Tuning an antibody against a HicB family protein

The target was a HicB family protein from Stenomitos frigidus, possibly just one domain of it: MDLTIELEQEEDGRWLAEVVDLPGVLVYGQSREDAVVRVKALALRVLADRLEQGESVAEFDHVAFLAA

The starting binder was an antibody Fv: VH: EVQLVESGGGLVKPGGSLKLSCAASGFTFSLAEMSWVRQSPEKRLEWVAEVMENGGRTYYPDTLTGRFTISRDNAKNTLYLEMTSLRSEDTAMYYCASLIDQLEYWGQGTLVTVSA VL: DIVMTQSPSSLAVSVGEKVTMSCRSSQSLQTKKIKKNELAWFQQKPGQSPKMLIYWASFRASGVPDRFTGSGSGTDFTLTISSVQAEDLAVYYCKQTRKPKTFGGGTKLEIK

The predicted pose of the binder on its target:
């Protein structure tokens, strides 16, 4: 499963990161690197929850994060 | 379960000082942006102060700069608000709020009354 | 500062009716590249602290019933309750999450 990350710096200096393939996976970070770490962590928690709820996707054998 | 418990409110005379505390549990405190928000007797909500996860950066509305100081102790999972030179317009319910990944949780509040 | 204006200031409806309330911002809340709206909705029941209902204009917080729907973009936002329940008696606030954070004045929902 390949997940695309988009990044944007806000006018107030915060960084916004979204995993565009997963609805609602958006976070702020204090730096670009911080936002990337946080959005990856949130994405993995969302995927873990989907697996625990019985969603079977054969392609969950790997997860890769791609820059947009 | 996220829990935020404010304390330290009370009755104080104009010009006085108070220090509020917020004890946090049920989440990783060091990953949360922490804020104080107050609600006036007229039910208007106003953001009062914010401190970043590591405690290094703080933010205040311009009208409150210099009178209020937010701080956090990540080892104790505690947020603080030190208020000085209190005025009657500072009378409000003061809420502690946590923000992780855009999810926001509020405590039950502590009442601050500034009256002669 | 971004001014948030809510309307109506209050309304009264019967159980089962649909409710729509408005929140408008003095500036667009949509981000430039990702195109998401920095707007949240909060519910405050009598005697309680505010609770988050909606974040990023349209995503329900955990445990929020699906009768609550956030919509809108840019400067115009709507909270809809598709079939009002008695426990929905509350004041509803919108908040923009840029800095400084600012709140609307609230919409008080009463049950007839």
């Amino acid at each position: 499963m390949d997940l695309t990350i988009e990044l944007e710096q806000e006018e107030d200096g915060r960084w916004l990161a979204e995993v565009v393939d997963l609805p609602g996976v958006l976070v702020y970070g204090q730096s670009r690197e911080d936002a990337v770490v946080r959005v990856k962590a949130l994405a993995l928690r969302v995927l873990a929850d989907r697996l625990e709820q019985g969603e079977s996707v054969a392609e969950f054998d790997h997860v890769a994060f791609l820059a947009a | 379960e996220v829990q935020l418990v404010e304390s330290g409110g009370g009755l104080v005379k104009p010009g006085g000082s108070l220090k509020l505390s917020c004890a946090a549990s049920g989440f990783t405190f060091s990953l949360a942006e922490m804020s104080w928000v107050r609600q006036s007797p007229e039910k208007r909500l106003e953001w009062v102060a914010e401190v970043m996860e590591n405690g290094g950066r703080t933010y205040y509305p311009d009208t409150l700069t210099g009178r209020f100081t937010i701080s956090r102790d990540n080892a104790k999972n505690t947020l603080y608000l030190e208020m000085t030179s209190l005025r009657s317009e500072d009378t409000a319910m003061y809420y502690c709020a946590s923000l992780i990944d855009q999810l926001e949780y509020w405590g039950q509040g502590t009442l601050v009354t500034v009256s002669a | 500062d971004i001014v948030m204006t809510q309307s109506p200031s209050s309304l009264a409806v019967s159980v089962g009716e649909k409710v729509t309330m408005s929140c408008r911002s003095s500036q667009s809340l949509q981000t430039k590249k990702i195109k998401k709206n920095e707007l949240a909705w909060f519910q405050q029941k009598p005697g309680q602290s505010p609770k988050m209902l909606i974040y990023w204009a349209s995503f329900r917080a955990s445990g929020v019933p699906d009768r609550f729907t956030g919509s809108g973009s840019g400067t115009d936002f709507t909270l809809t309750i598709s079939s009002v329940q008695a426990e929905d008696l509350a004041v509803y606030y919108c908040k923009q999450t840029r800095k400084p954070k600012t709140f609307g004045g609230g919409t008080k929902l009463e049950i007839k």

Residues are numbered sequentially along each chain, with H: marking the antibody's heavy chain, L: its light chain, and no prefix the target. Nothing was measured in a lab, so every structure and outcome here is computed.

The site spanned the target's strands, nearby loops and a helix. The light chain met the acidic strand residues E6, E8 and E18, the basic R14, a greasy patch of L16, L26 and Y28, and the loop at P23 and G24. The heavy chain reached Q30 and the helical residues D34, R38 and R45. The starting design served as the first running best.

1. If L:K33→H and L:E38→I were made, the prediction went, the binder would bind the target less well. The histidine kept the lysine's contacts with E8 but missed its hydrogen bond to the L7 backbone. L:E38 had formed a salt bridge with R14 and a hydrogen bond to Y28, whereas isoleucine only rested against Y28. Those lost polar contacts probably outweighed a new salt bridge between L:R98 and E10. Both mutations were dropped.

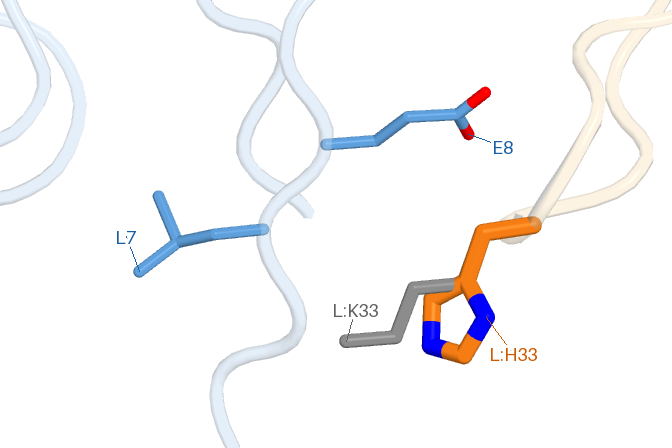
L:K33→H beside target L7 and E8, with the old side chain in gray, the new one in orange and the target's residues in blue. Only one of the repeated predictions is pictured each time, with dashes for its possible hydrogen bonds; the discussion ignores those that don't recur across predictions.

2. Modeling suggested that, upon H:L31→R and L:T31→K, the binder lost affinity for the target. H:R31 gained a salt bridge with D34 but brought positive charge close to R38. L:K31 paired with E8 and E10, giving up the threonine's hydrogen bond to E8 and its packing on L16. Meanwhile, R14 lost its bonds to L:E38 and L:T97 and paired with H:E33 instead. The new salt bridges seemingly did not pay for this rearrangement, and neither mutation stayed.

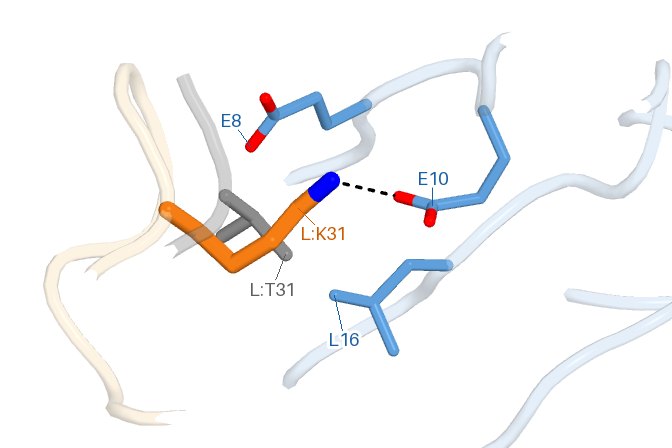
L:T31→K with target E8, E10 and L16.

3. Against the running best, H:Q102→L with L:E38→F was predicted to leave a poorer binder. The leucine reached L42, where glutamine had only grazed L26. The phenylalanine settled onto L16, L26 and Y28, but could not replace the glutamate's bonds to R14 and Y28, and L:W56 lost its packing on L16 and Y28. The new ring may simply have competed with the tryptophan for the same patch. The starting design remained the running best.

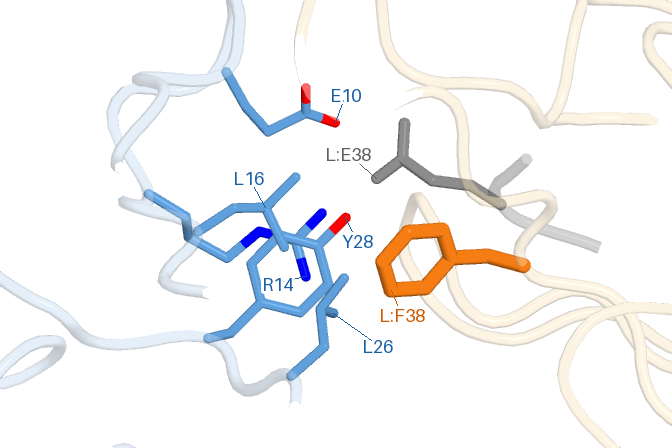
L:E38→F among target E10, R14, L16, L26 and Y28.

4. The sequence containing H:E53→Y and L:T97→D was predicted to bind the target more tightly. H:E53 had paired with R38, but sat close to the equally negative D34. Tyrosine removed that repulsion, lay against Q30, D34 and R38, and hydrogen-bonded to Q30 and D34. L:D97 kept the threonine's backbone hydrogen bond to R14, and H:R57 picked up one to the D12 backbone. The tyrosine showed the larger change in contacts, though the aspartate's charge might also have suited R14. Both were carried forward.

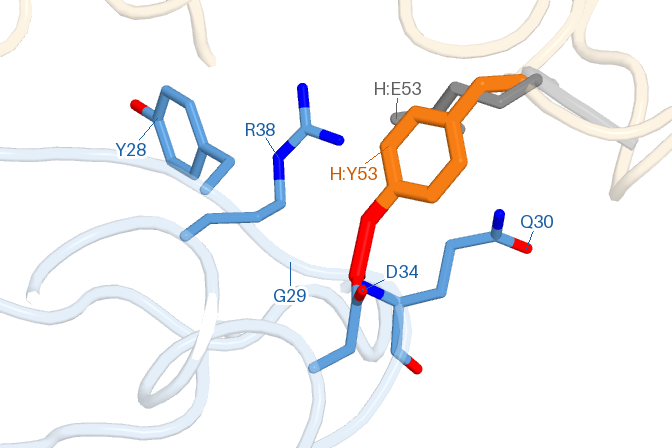
H:E53→Y with target Y28, G29, Q30, D34 and R38.

5. If L:F59→V were made, the binder was expected to bind far worse. The phenylalanine had covered P23 and G24, while valine made no lasting contact with the target. Proline and glycine offer a compact surface that suits a flat ring, and the short, branched valine apparently could not reach it. A new hydrogen bond from H:Q102 to the L26 backbone did not compensate, so L:F59 stayed.

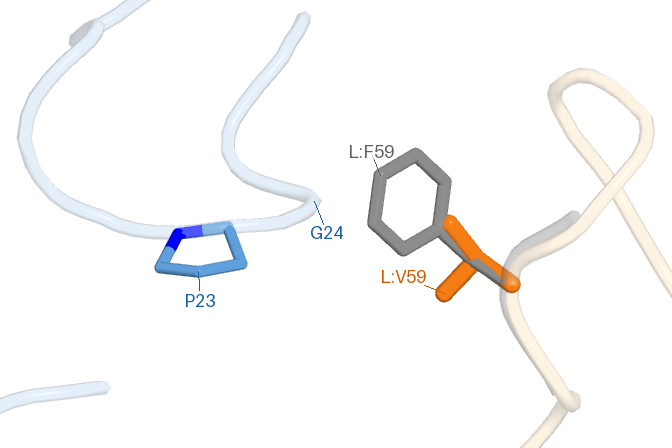
L:F59→V opposite target P23 and G24.

6. With H:Y53→K and H:Q102→W, modeling suggested a large loss of affinity. The lysine formed a salt bridge with D34, but lost the ring's packing on Q30 and D34 and placed positive charge beside R38. This mirrored the original glutamate's problem: between an acid and a base, either charge meets an unfriendly neighbor. The tryptophan traded a hydrogen bond to the G24 backbone for packing on L42, and could have shared the blame. Both were discarded.

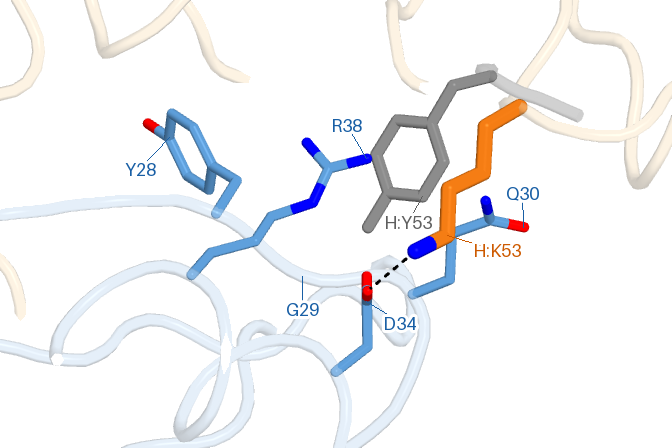
H:Y53→K with target Y28, G29, Q30, D34 and R38.

7. Against the running best, L:I34→L left predicted binding about the same. Leucine preserved the backbone hydrogen bond to E8 and the packing on E6, E8 and L16, though not the isoleucine's contacts with L7 and E18. A similarly sized hydrophobic side chain seemed to be enough here. With nothing gained, the isoleucine was retained.

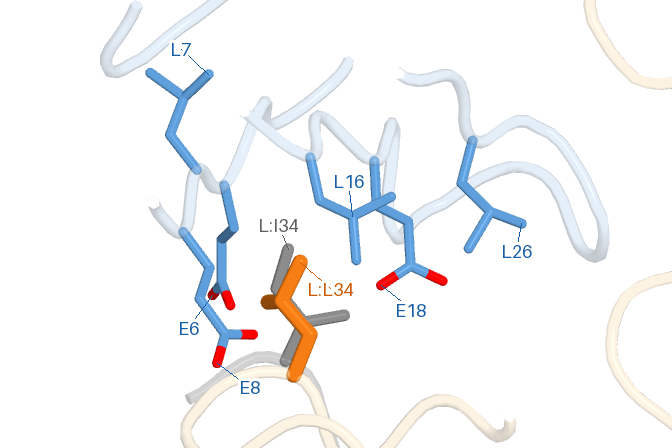
L:I34→L against target E6, L7, E8, L16, E18 and L26.

8. The sequence containing H:G56→N and H:R57→V bound with roughly unchanged predicted tightness. The asparagine found no stable partner, where glycine had just brushed Q30. The valine only skimmed Q30 and lost the arginine's hydrogen bond to the D12 backbone. H:Y53 also let go of D34 and of one hydrogen bond to Q30, which suggested that these contacts were not essential. The running best did not change.

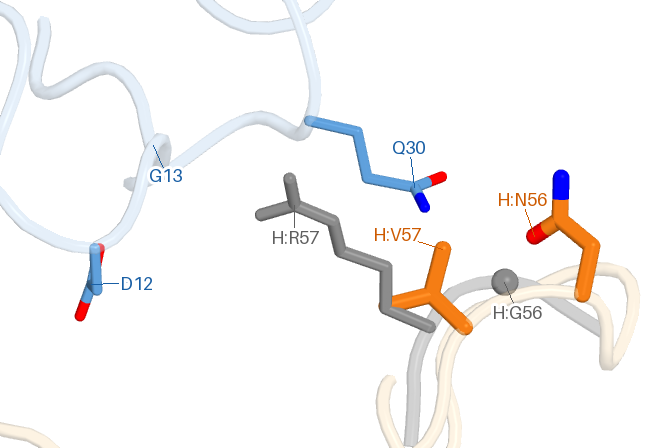
H:G56→N and H:R57→V near target D12, G13 and Q30.

9. If H:M52→F and L:I34→G were made, binding was predicted to be much weaker. The phenylalanine added R14 and G29 to the methionine's contact with Q30, but neighboring H:Y53 lost part of its hold on Q30. Glycine gave up the isoleucine's broad packing across E6, L7, E8, L16 and E18, along with its backbone hydrogen bond to E8. Emptying that spot was the likelier cause, although the pair could not be separated. Neither was kept.

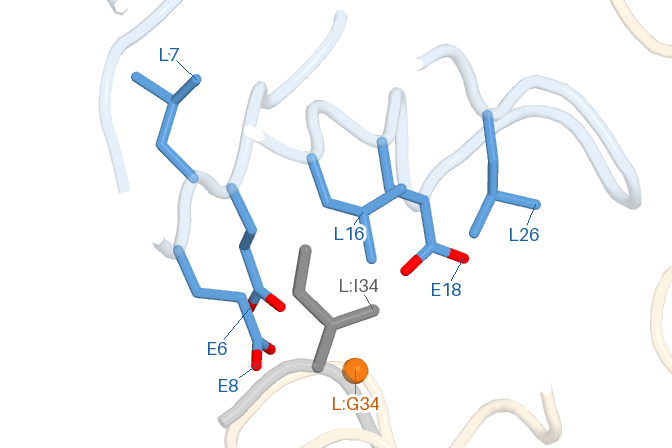
L:I34→G with target E6, L7, E8, L16, E18 and L26.

10. Modeling suggested that, upon H:L31→Q and H:Q102→M, the binder essentially retained its affinity. H:Q31 made the same hydrogen bond to R38 as leucine had, through a backbone that both residues share. H:M102 exchanged the hydrogen bond to G24 for packing along L26, V27 and Y28, while L:Y55 took up bonding to G24. The added packing brought no clear benefit, and the variant was set aside.

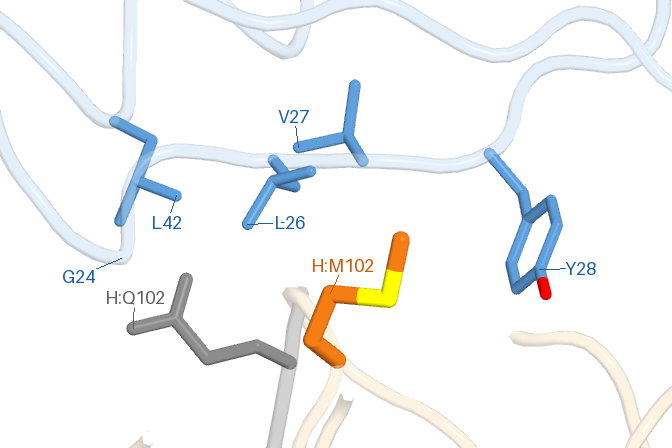
H:Q102→M with target G24, L26, V27, Y28 and L42.

11. Against the running best, L:K99→I was predicted to make a better binder. The lysine had touched D12 while holding its positive charge near R14. Isoleucine kept the D12 contact and packed against R14 too, and elsewhere H:E33 gained a salt bridge with R38. An arginine has a hydrocarbon stem as well as a charged tip, so replacing repulsion with nonpolar contact plausibly explained the gain. This variant became the running best.

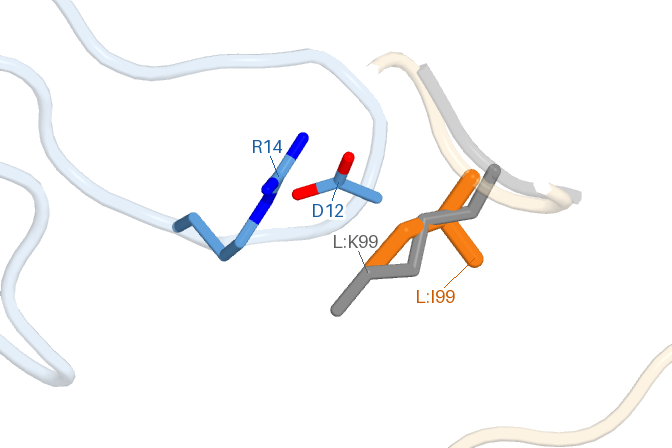
L:K99→I beside target D12 and R14.

12. The sequence containing H:L31→D and H:Q102→T bound more tightly in the prediction. The aspartate kept the backbone hydrogen bond to R38 and put a negative charge nearby, though no salt bridge appeared. The threonine only grazed G24, L26 and L42, all of which glutamine had engaged. H:M52 gained packing on R14, and H:Y53 on G29. A smaller residue at H:102 may have let the heavy chain settle in, but the contacts gave no clear explanation. Both mutations were carried forward.

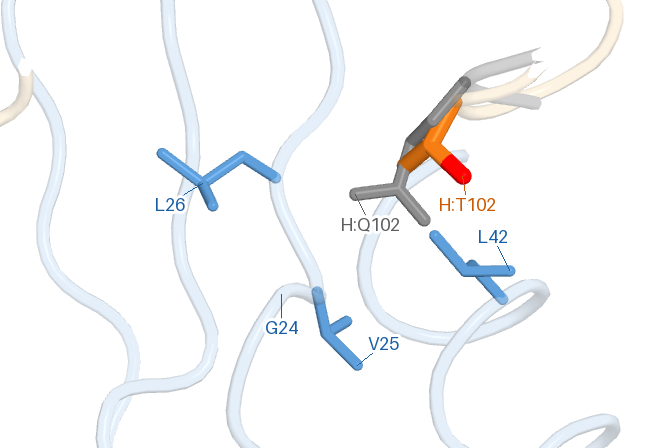
H:Q102→T near target G24, V25, L26 and L42.

13. If H:Y53→F and H:G56→R were made, the binder was expected to bind about equally well. Phenylalanine still lay on G29, Q30 and R38, without the tyrosine's hydrogen bonds or its contact with D34. The arginine, replacing a glycine that hardly met Q30, held on to nothing. R38 switched its salt bridge from H:E33 to H:D31, and H:N54 bonded to Q30. The ring thus seemed more important than its hydroxyl, though these shifts may have masked a loss. The running best stood.

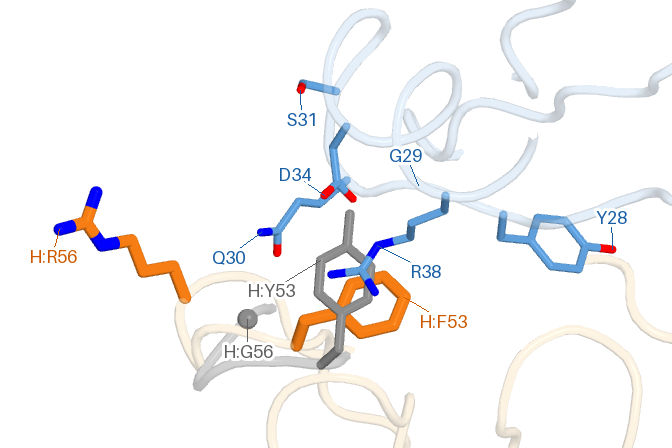
H:Y53→F and H:G56→R with target Y28, G29, Q30, S31, D34 and R38.

14. Modeling suggested that L:W56→M together with L:R98→E cost the binder affinity. Methionine reached L26 and Y28 but not L16, which the broad tryptophan ring had also covered. L:R98 had been only loosely in touch with E10 and R14, and the glutamate merely brushed R14. Thinner coverage of the hydrophobic patch was a plausible cause, but the charge reversal and the loss of the salt bridge between H:E33 and R38 could also have contributed. Both were dropped.

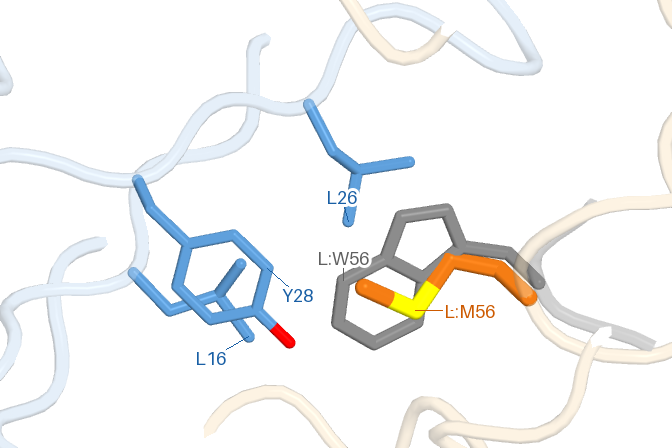
L:W56→M over target L16, L26 and Y28.

15. Against the running best, L:I34→L with L:F59→L was predicted to leave a poorer binder. L:L34 again kept its hold on E6, E8 and L16, while L:L59 lost P23 and scarcely met G24. Since L:I34→L alone had been neutral in variant 7, albeit on an earlier background, the missing ring was the likely cause, in line with variant 5. Neither mutation was adopted.

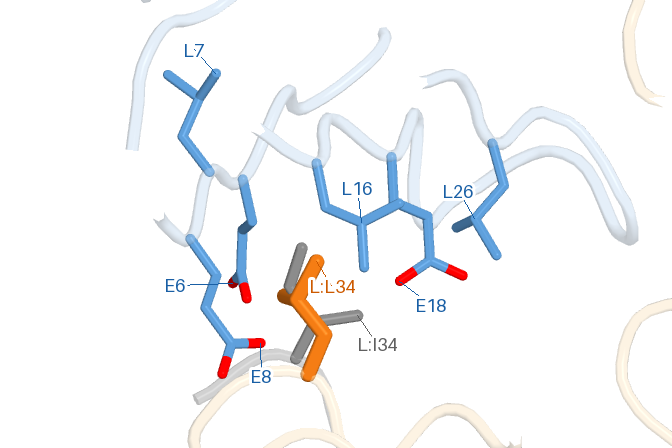
L:I34→L with target E6, L7, E8, L16, E18 and L26.

The best design overall was variant 12, carrying H:L31→D, H:E53→Y, H:Q102→T, L:T97→D and L:K99→I. It was predicted to bind far better than the start, with a confidently modeled interface. Its sequence was: VH: EVQLVESGGGLVKPGGSLKLSCAASGFTFSDAEMSWVRQSPEKRLEWVAEVMYNGGRTYYPDTLTGRFTISRDNAKNTLYLEMTSLRSEDTAMYYCASLIDTLEYWGQGTLVTVSA VL: DIVMTQSPSSLAVSVGEKVTMSCRSSQSLQTKKIKKNELAWFQQKPGQSPKMLIYWASFRASGVPDRFTGSGSGTDFTLTISSVQAEDLAVYYCKQDRIPKTFGGGTKLEIK

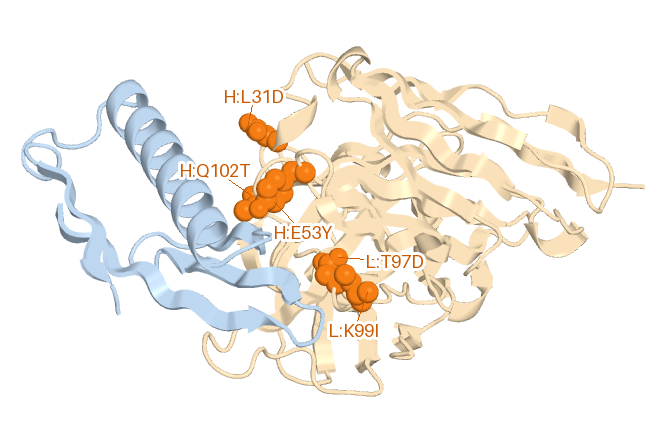
The final complex, with the target in pale blue, the binder in pale orange and the side chains that differ from the start as orange spheres.

What did this target want? On the light chain, the predictions favored an aromatic ring at L:59 over P23 and G24, and an uncharged, hydrophobic residue at L:99 against R14, the two preferences backed by single mutations. Paired mutations also pointed to isoleucine or leucine at L:34, tryptophan at L:56 across L16, L26 and Y28, and glutamate at L:38 for R14 and Y28. The backbone of L:32 to L:34 held E8, while L:K32 and L:K36 paired with E11 and E18.

On the heavy chain, the predictions favored a neutral aromatic at H:53 and, as a pair, aspartate at H:31 with a small threonine at H:102. The acids H:E33 and H:D101 met R38 and R45, though neither was varied, and H:56 and H:57 appeared tolerant. The modeled results argued against positive charge beside R14 or R38, either charge at H:53, shrinking the light chain's hydrophobic anchors, and trading the polar contacts of L:E38 for extra packing.